Q: The target is a long-chain fatty acid--CoA ligase from the Terrabacteria group.

Target sequence: MTPRSPNWIREVCVVGDRRPYLVALIGVERDTVADWATRKRIAFTTYRDLTAKPEVVELVADEVRRVNRDLSLPEQVKKFRLLPKELDHETGELTATQKVKRRSLAAAFRELIDDMYAARA

Starting minibinder: QRIRVLRYPAISSSEVQRLGILLNTLRVLPLRRGRESERTRRLRERVERRLRELREEAEGEEREFRIIIIRN

Predicted starting complex, target first:
């Protein structure tokens, strides 16, 4: 019997308000995924490079497919993108510097989200 | 845009991750539809209950799973 499966995913942001389908932004658990990639002989350099690997994308896709089994077709998460940067451990009151970081993060999220809806036939 | 973060302890099984994604999905669906269907409400309540149970099992776990909510 295998011990518990690793936690591949550190955070999720599902969106789709006023959009044709639901999509997600997903951040991976860096050390867990990097250790797995090393054991599988998947070469990578940076976190950005690691999250671009098709094998890593497939790990997350398996989890999304399992979640989708509990949802009817129009309810399902149709697309996702992996976050190319680790998110800060941000909580609580915001300073001016932290507010700038949140704006930049929101803009990056918006760009990734919009890209998922720009797909071509 | 405003960001909120919901946090759950990350146990070493995929269950918290799957339930977290499912919960986030179930919270977004009523925003698209204007209200929460009874089916969605029952499923969301079951997921929330299971996450509470897992939180109790994860006492002492320092890693966390996060749901990020973006508002306009």
């Amino acid at each position: 019997m295998t011990p518990r499966s690793p936690n591949w995913i550190r955070e999720v942001c599902v969106v789709g308000d006023r959009r044709p389908y639901l999509v997600a932004l997903i951040g991976v658990e860096r050390d867990t995924v990097a250790d797995w990639a090393t054991r599988k002989r998947i070469a990578f350099t940076t976190y950005r490079d690691l999250t671009a690997k098709p094998e890593v994308v497939e790990l997350v896709a398996d989890e999304v497919r399992r979640v989708n089994r509990d949802l009817s077709l129009p309810e399902q998460v149709k697309k996702f993108r992996l976050l190319p940067k680790e998110l800060d451990h941000e909580t609580g009151e915001l300073t001016a510097t932290q507010k700038v970081k949140r704006r930049s993060l929101a803009a990056a999220f918006r760009e990734l989200i919009d890209d998922m809806y720009a797909a071509r036939a | 845009q405003r960001i909120r973060v919901l946090r759950y302890p990350a146990i070493s099984s995929s269950e918290v991750q799957r339930l977290g994604i499912l919960l986030n999905t179930l919270r977004v669906l009523p925003l698209r539809r204007g209200r929460e269907s009874e089916r969605t409400r029952r499923l969301r309540e079951r997921v929330e209950r299971r996450l509470r149970e897992l939180r109790e099992e994860a006492e002492g776990e320092e890693r966390e799973f996060r749901i990020i909510i973006i508002r306009n």

A: Every structure and outcome here is a computer prediction, with no lab measurement behind it.

Q: What does I11D+T25A do to the starting design?

A: This variant is predicted to bind better and becomes the current lead. In a binder loop, Asp11 loses the backbone hydrogen bond Ile11 makes to target Asn7. In the first helix, Thr25 rests against target Leu71, whereas Ala25 only grazes that hydrophobic patch. The binder resettles, bringing its Ile3 against target Phe109 and its Val5 against target Glu11 and Leu87. A smaller residue 25 may allow this, but neither mutation can be credited alone.

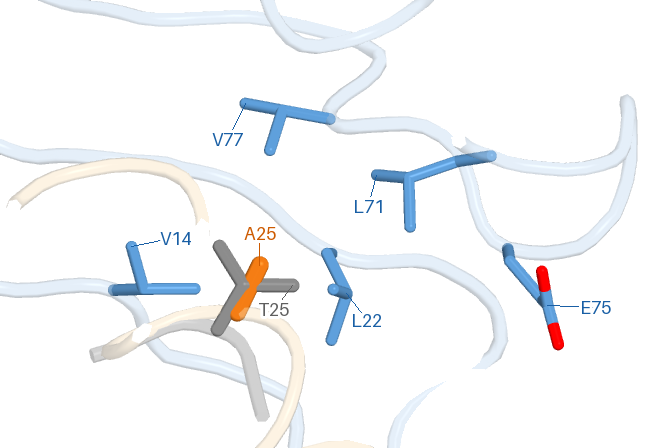
T25A near target Val14, Leu22, Leu71, Glu75 and Val77, with the old side chain gray, the new one orange and target residues blue. The close-ups each come from a single predicted structure, whose polar contacts are dashed; only those that persist from model to model count as bonds in the text.

Q: What about Q1D on that lead?

A: It is computed to be neutral, so the lead stays. At the binder's N-terminus, glutamine and aspartate both just brush target Arg110, and the added negative charge finds no salt bridge.

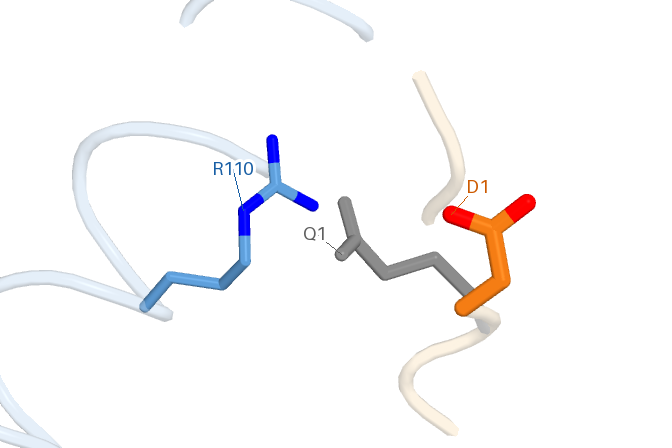
Q1D beside target Arg110.

Q: And I69V, in the binder's second strand?

A: Predicted binding is about the same, and the lead is unchanged. Either side chain makes only glancing contact with target Arg102, so the missing methyl group probably has little to contribute.

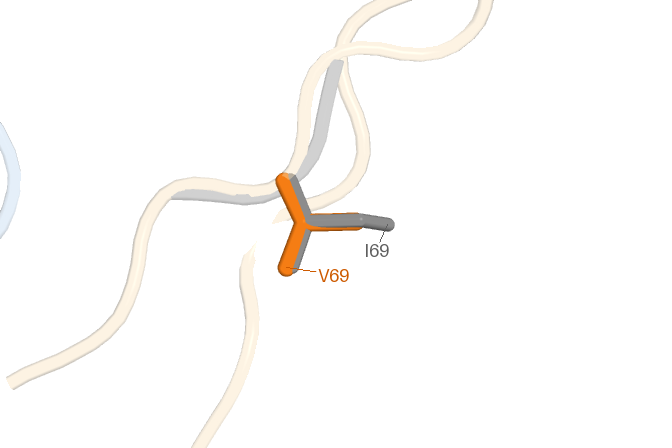
I69V, with no target residue close enough to draw.

Q: How does R7D, in the first strand, fare?

A: It is predicted to destabilize the complex severely and is dropped. Binder Arg7 lies along target Arg10 and Glu11, forming a salt bridge with Glu11 and a hydrogen bond to the backbone of target Asp88. Asp7 holds no lasting contact, and binder Leu6 switches its backbone pairing from target Val12 to Arg10. Aspartate might seem to suit the nearby Arg10, but losing arginine's reach and facing Glu11 with a like charge probably matter more.

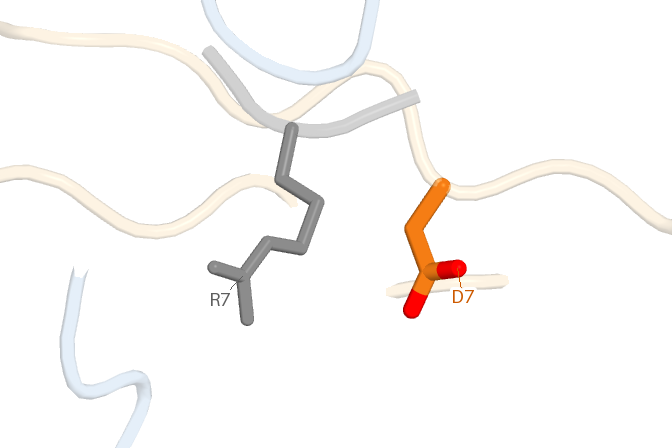
R7D, with the old binder laid onto the new pose and no target residue close enough to draw.

Q: What happens with L29K, in the first helix?

A: This is a far poorer predicted binder, and the lead stands. Binder Leu29 sits against target Leu22 and Glu75. Lysine could in principle pair with that glutamate, but the variant cannot be placed reliably, so its contacts are unknown. Putting a charge against the target's leucine is a plausible cost.

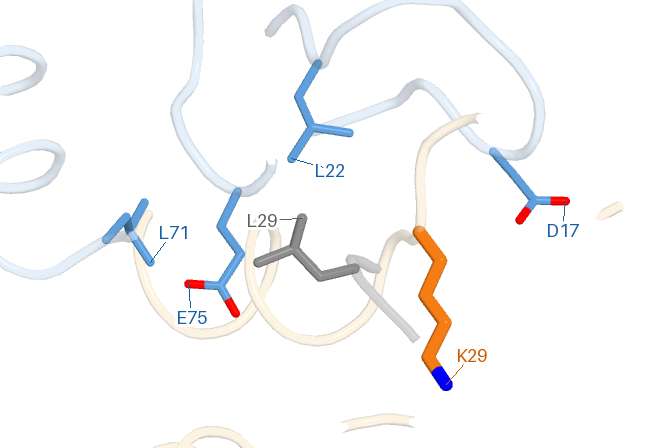
L29K with target Asp17, Leu22, Leu71 and Glu75.

Q: What about L22E, on the same helix?

A: It is expected to hurt and is not kept. The binder's Leu22 nestles against target Val67, Asp70 and Leu71. Glu22 gives up that packing and puts a negative charge near Asp70, which likely repels it. The binder also moves, and its Ile3 and Val5 lose their holds on the target.

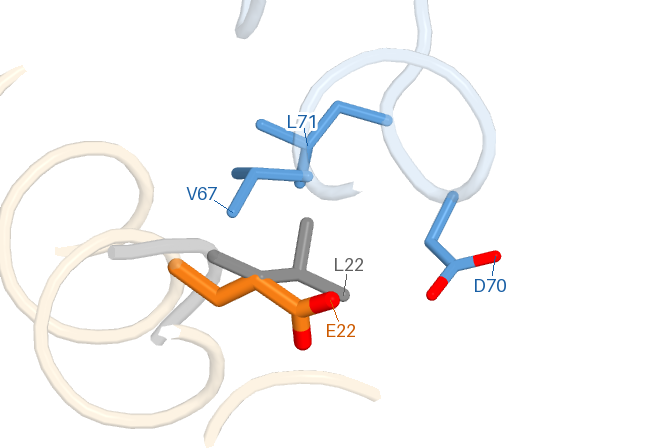
L22E with target Val67, Asp70 and Leu71.

Q: How does A25L+R39K compare with the lead?

A: The pair is computed to be strongly unfavorable, so neither carries forward. Binder Ala25 lightly meets target Val14, Leu22, Leu71 and Val77. Arg39, in the binder's second helix, forms a salt bridge with target Glu75 and a hydrogen bond to the Asp70 backbone. No trustworthy arrangement emerges for the variant. Leucine may crowd the patch, or lysine may fail to replace arginine's bonds, but the effects cannot be separated.

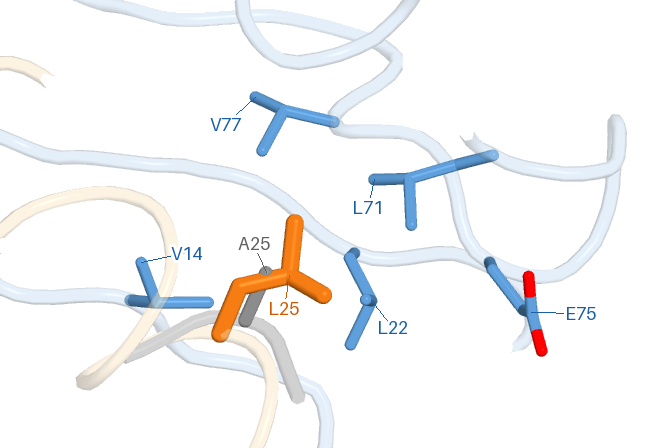
A25L with target Val14, Leu22, Leu71, Glu75 and Val77.

Q: And Y8D+I69G?

A: This variant is predicted to bind worse and is set aside. Binder Tyr8, in a loop, covers the target from Ile9 to Val12 and hydrogen bonds through its backbone to Arg10. Asp8 keeps none of this. The binder repositions, with Gly69 skimming target Glu11 and Val12 instead of Arg102. Losing the ring is the more obvious suspect, though glycine could also loosen the second strand.

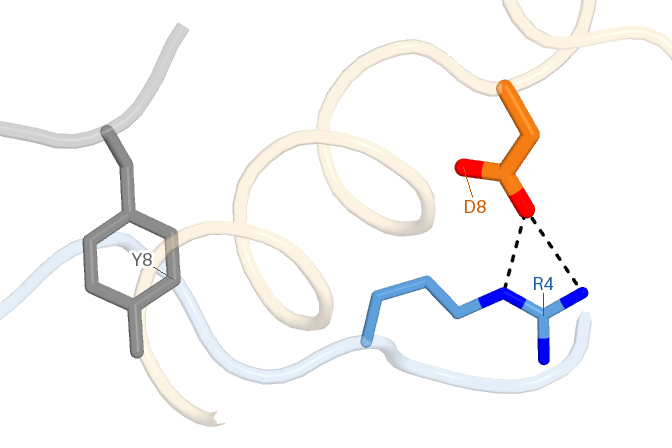
Y8D near target Arg4, with the old binder laid onto the new pose.

Q: What does L22F+V28E do?

A: It is expected to hurt badly, leaving the lead in place. Both mutations alter the first helix's hydrophobic face, where Leu22 meets target Val67, Asp70 and Leu71, and Val28 meets target Val14, Gly16 and Leu22. The variant's placement is too uncertain to read contacts from. Extra bulk at 22, a charge at 28, or both could be responsible.

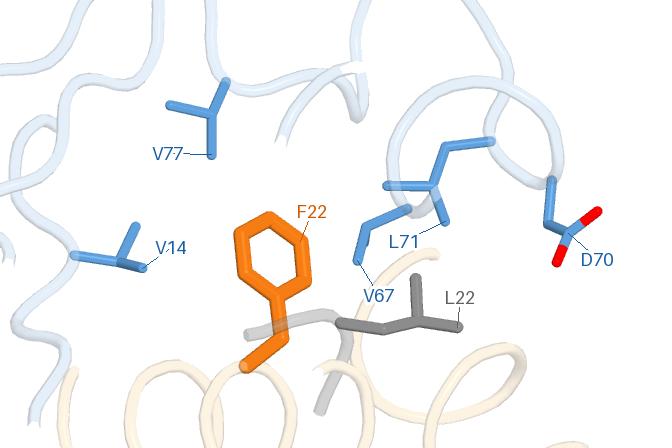
L22F with target Val14, Val67, Asp70, Leu71 and Val77.

Q: What about L22F alone?

A: It is also predicted to bind far worse and is discarded. Again there is no dependable placement, so phenylalanine suffices for the loss, and the effect of V28E remains unknown. With glutamate also unfavorable, the site by target Val67 and Leu71 seems to need leucine's shape as well as its hydrophobicity.

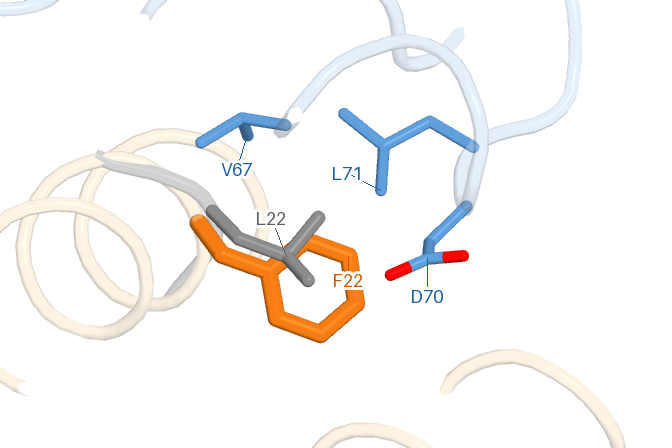
L22F with target Val67, Asp70 and Leu71.

Q: How does A25I fare?

A: It is a poorer predicted binder, so alanine stays. Binder Ile25 presses against target Val14, Leu22, Leu71 and Val77, which alanine only grazes. However, binder Ile21 loses target Ile9, binder Leu22 loses target Asp70, and binder Val28 loses target Leu22. Although other contacts form, the larger side chain may keep the helix from seating well.

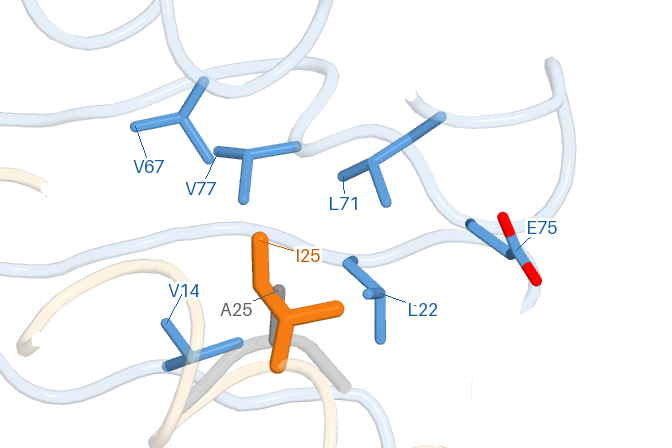
A25I with target Val14, Leu22, Val67, Leu71, Glu75 and Val77.

Q: And Y8L?

A: It is computed to make little difference, and the lead keeps tyrosine. Binder Leu8 retains the backbone bonding to target Arg10 and the packing against Ile9 and Arg10, but no longer reaches Glu11 or Val12. A nonpolar side chain apparently serves here even without a ring.

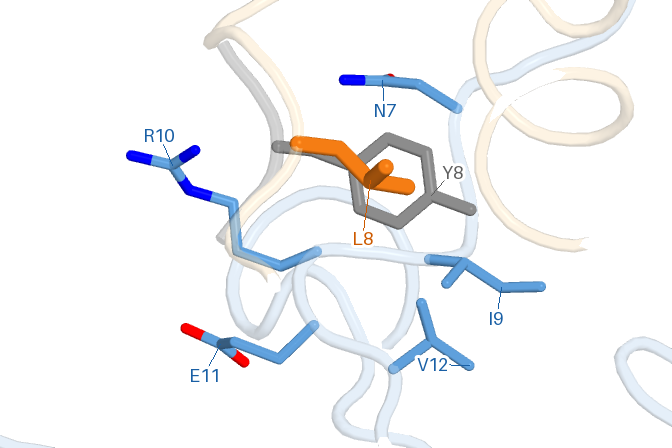
Y8L with target Asn7, Ile9, Arg10, Glu11 and Val12.

Q: What is the effect of S12H+Q17W?

A: Together they are predicted to destabilize the complex and are not adopted. Binder Ser12, in a loop, has a backbone hydrogen bond to target Asn7, which His12 loses. In the first helix, Trp17 still contacts target Asn7, Ile9 and Glu63, but lacks glutamine's hydrogen bonds to Glu63 and the Trp8 and Ile9 backbone. The binder also shifts. Bulk seems a poor trade for those bonds, though either mutation could be the cause.

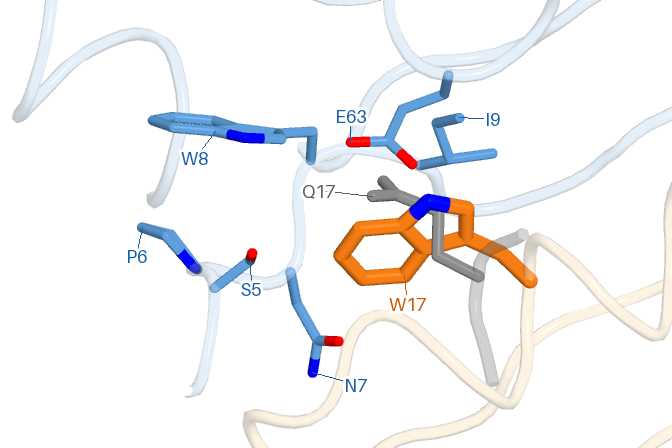
Q17W with target Ser5, Pro6, Asn7, Trp8, Ile9 and Glu63.

Q: What about Y8F?

A: It is predicted to stabilize the complex and becomes the current lead. Binder Phe8 keeps the backbone bonding to target Arg10 and lies against Ile9, Arg10 and Val12, giving up Glu11. Binder Arg18 gains packing against target Glu63 and Val67, and binder Ile21 trades target Ile9 for Val12. A ring without the hydroxyl may suit this largely nonpolar spot, but Y8L shows similar neighboring gains with no predicted benefit, so the contacts explain the result only partly.

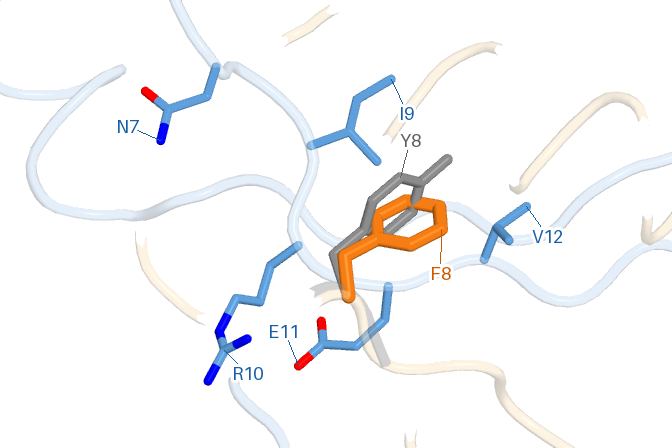
Y8F with target Asn7, Ile9, Arg10, Glu11 and Val12.

Q: How does V5T do on this lead?

A: It is computed to be unfavorable, so valine stays. Binder Val5, in the first strand, rests against target Glu11 and Leu87, while Thr5 makes no stable contact. The binder moves, its Leu6 losing backbone pairing with target Val12 and its Ile3 leaving target Phe109. Threonine is about valine's size, so polarity is the likely problem.

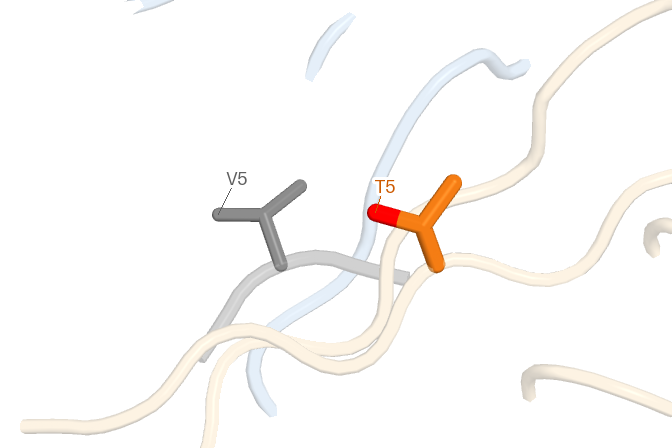
V5T, with the old binder laid onto the new pose and no target residue close enough to draw.

Q: And R4L+V5T?

A: This variant is predicted to bind worse than the lead and is dropped. Binder Arg4 only skims target Val12 and Cys13, and neither Leu4 nor Thr5 keeps a steady contact. The same holds on target Val12 and Phe109 disappear as with V5T alone, so leucine offers no evident rescue.

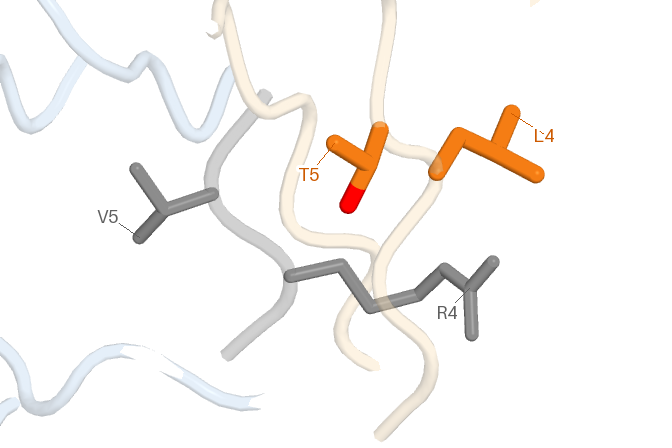
R4L+V5T, with the old binder laid onto the new pose and no target residue close enough to draw.

Q: What does L31E do, in the first helix?

A: It is expected neither to help nor to hurt appreciably, and the lead stands. Binder Leu31 touches target Asp17, and Glu31 replaces that contact with a nearby like charge. The tolerance suggests an exposed edge where glutamate can turn toward water.

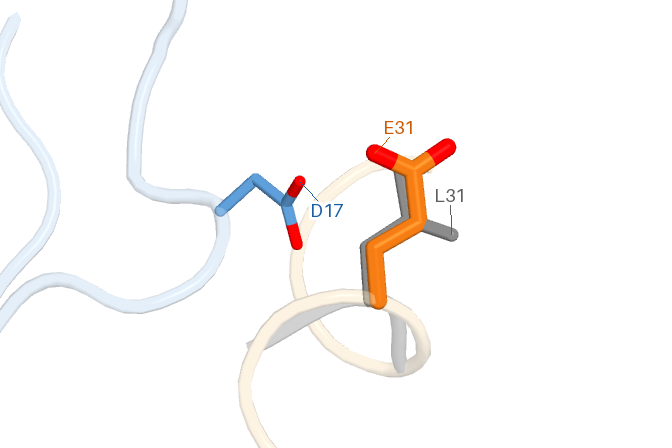
L31E beside target Asp17.

Q: How about V5T+A10P?

A: It is a poorer predicted binder and is not kept. Binder Thr5 stays against target Glu11 but loses Leu87. In the loop, Ala10 brushes target Arg10, whereas Pro10 makes a backbone hydrogen bond to target Asn7. Every variant with Thr5 loses the Leu87 contact, which suggests that this nonpolar packing matters.

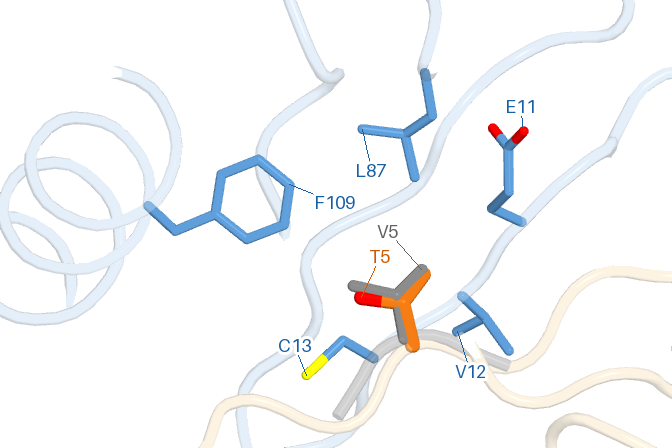
V5T with target Glu11, Val12, Cys13, Leu87 and Phe109.

Q: Which design is best overall?

A: The one carrying Y8F+I11D+T25A, which is predicted to bind far better than the starting design, with a confidently modelled interface.

Final sequence: QRIRVLRFPADSSSEVQRLGILLNALRVLPLRRGRESERTRRLRERVERRLRELREEAEGEEREFRIIIIRN

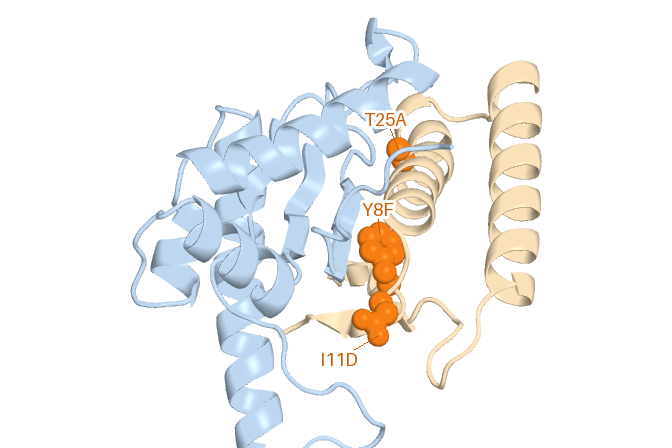
The final complex, with the target pale blue, the binder pale orange and side chains that differ from the start as orange spheres.

Q: What does this target want from a binder?

A: The predictions favor a strand and loop running along target Ile9 to Val12, with backbone pairing at binder positions 6 and 8. They favor nonpolar Val5 against target Leu87, long, positive Arg7 at target Glu11, and a hydrophobic residue at 8, with phenylalanine the best tried.

On the binder's first helix, they favor Leu22 against target Val67 and Leu71, a small residue at 25, and Leu29 against target Leu22. The best design also keeps Gln17's hydrogen bond to the target Ile9 backbone, Val28 against target Val14, and Arg39's salt bridge to target Glu75, though these positions are only changed in pairs.

Binder positions 1, 31 and 69 tolerate the single mutations tried. The predictions disfavor threonine at 5, aspartate at 7, charge at 22 or 29, and extra bulk at 22 or 25, even when that bulk is hydrophobic.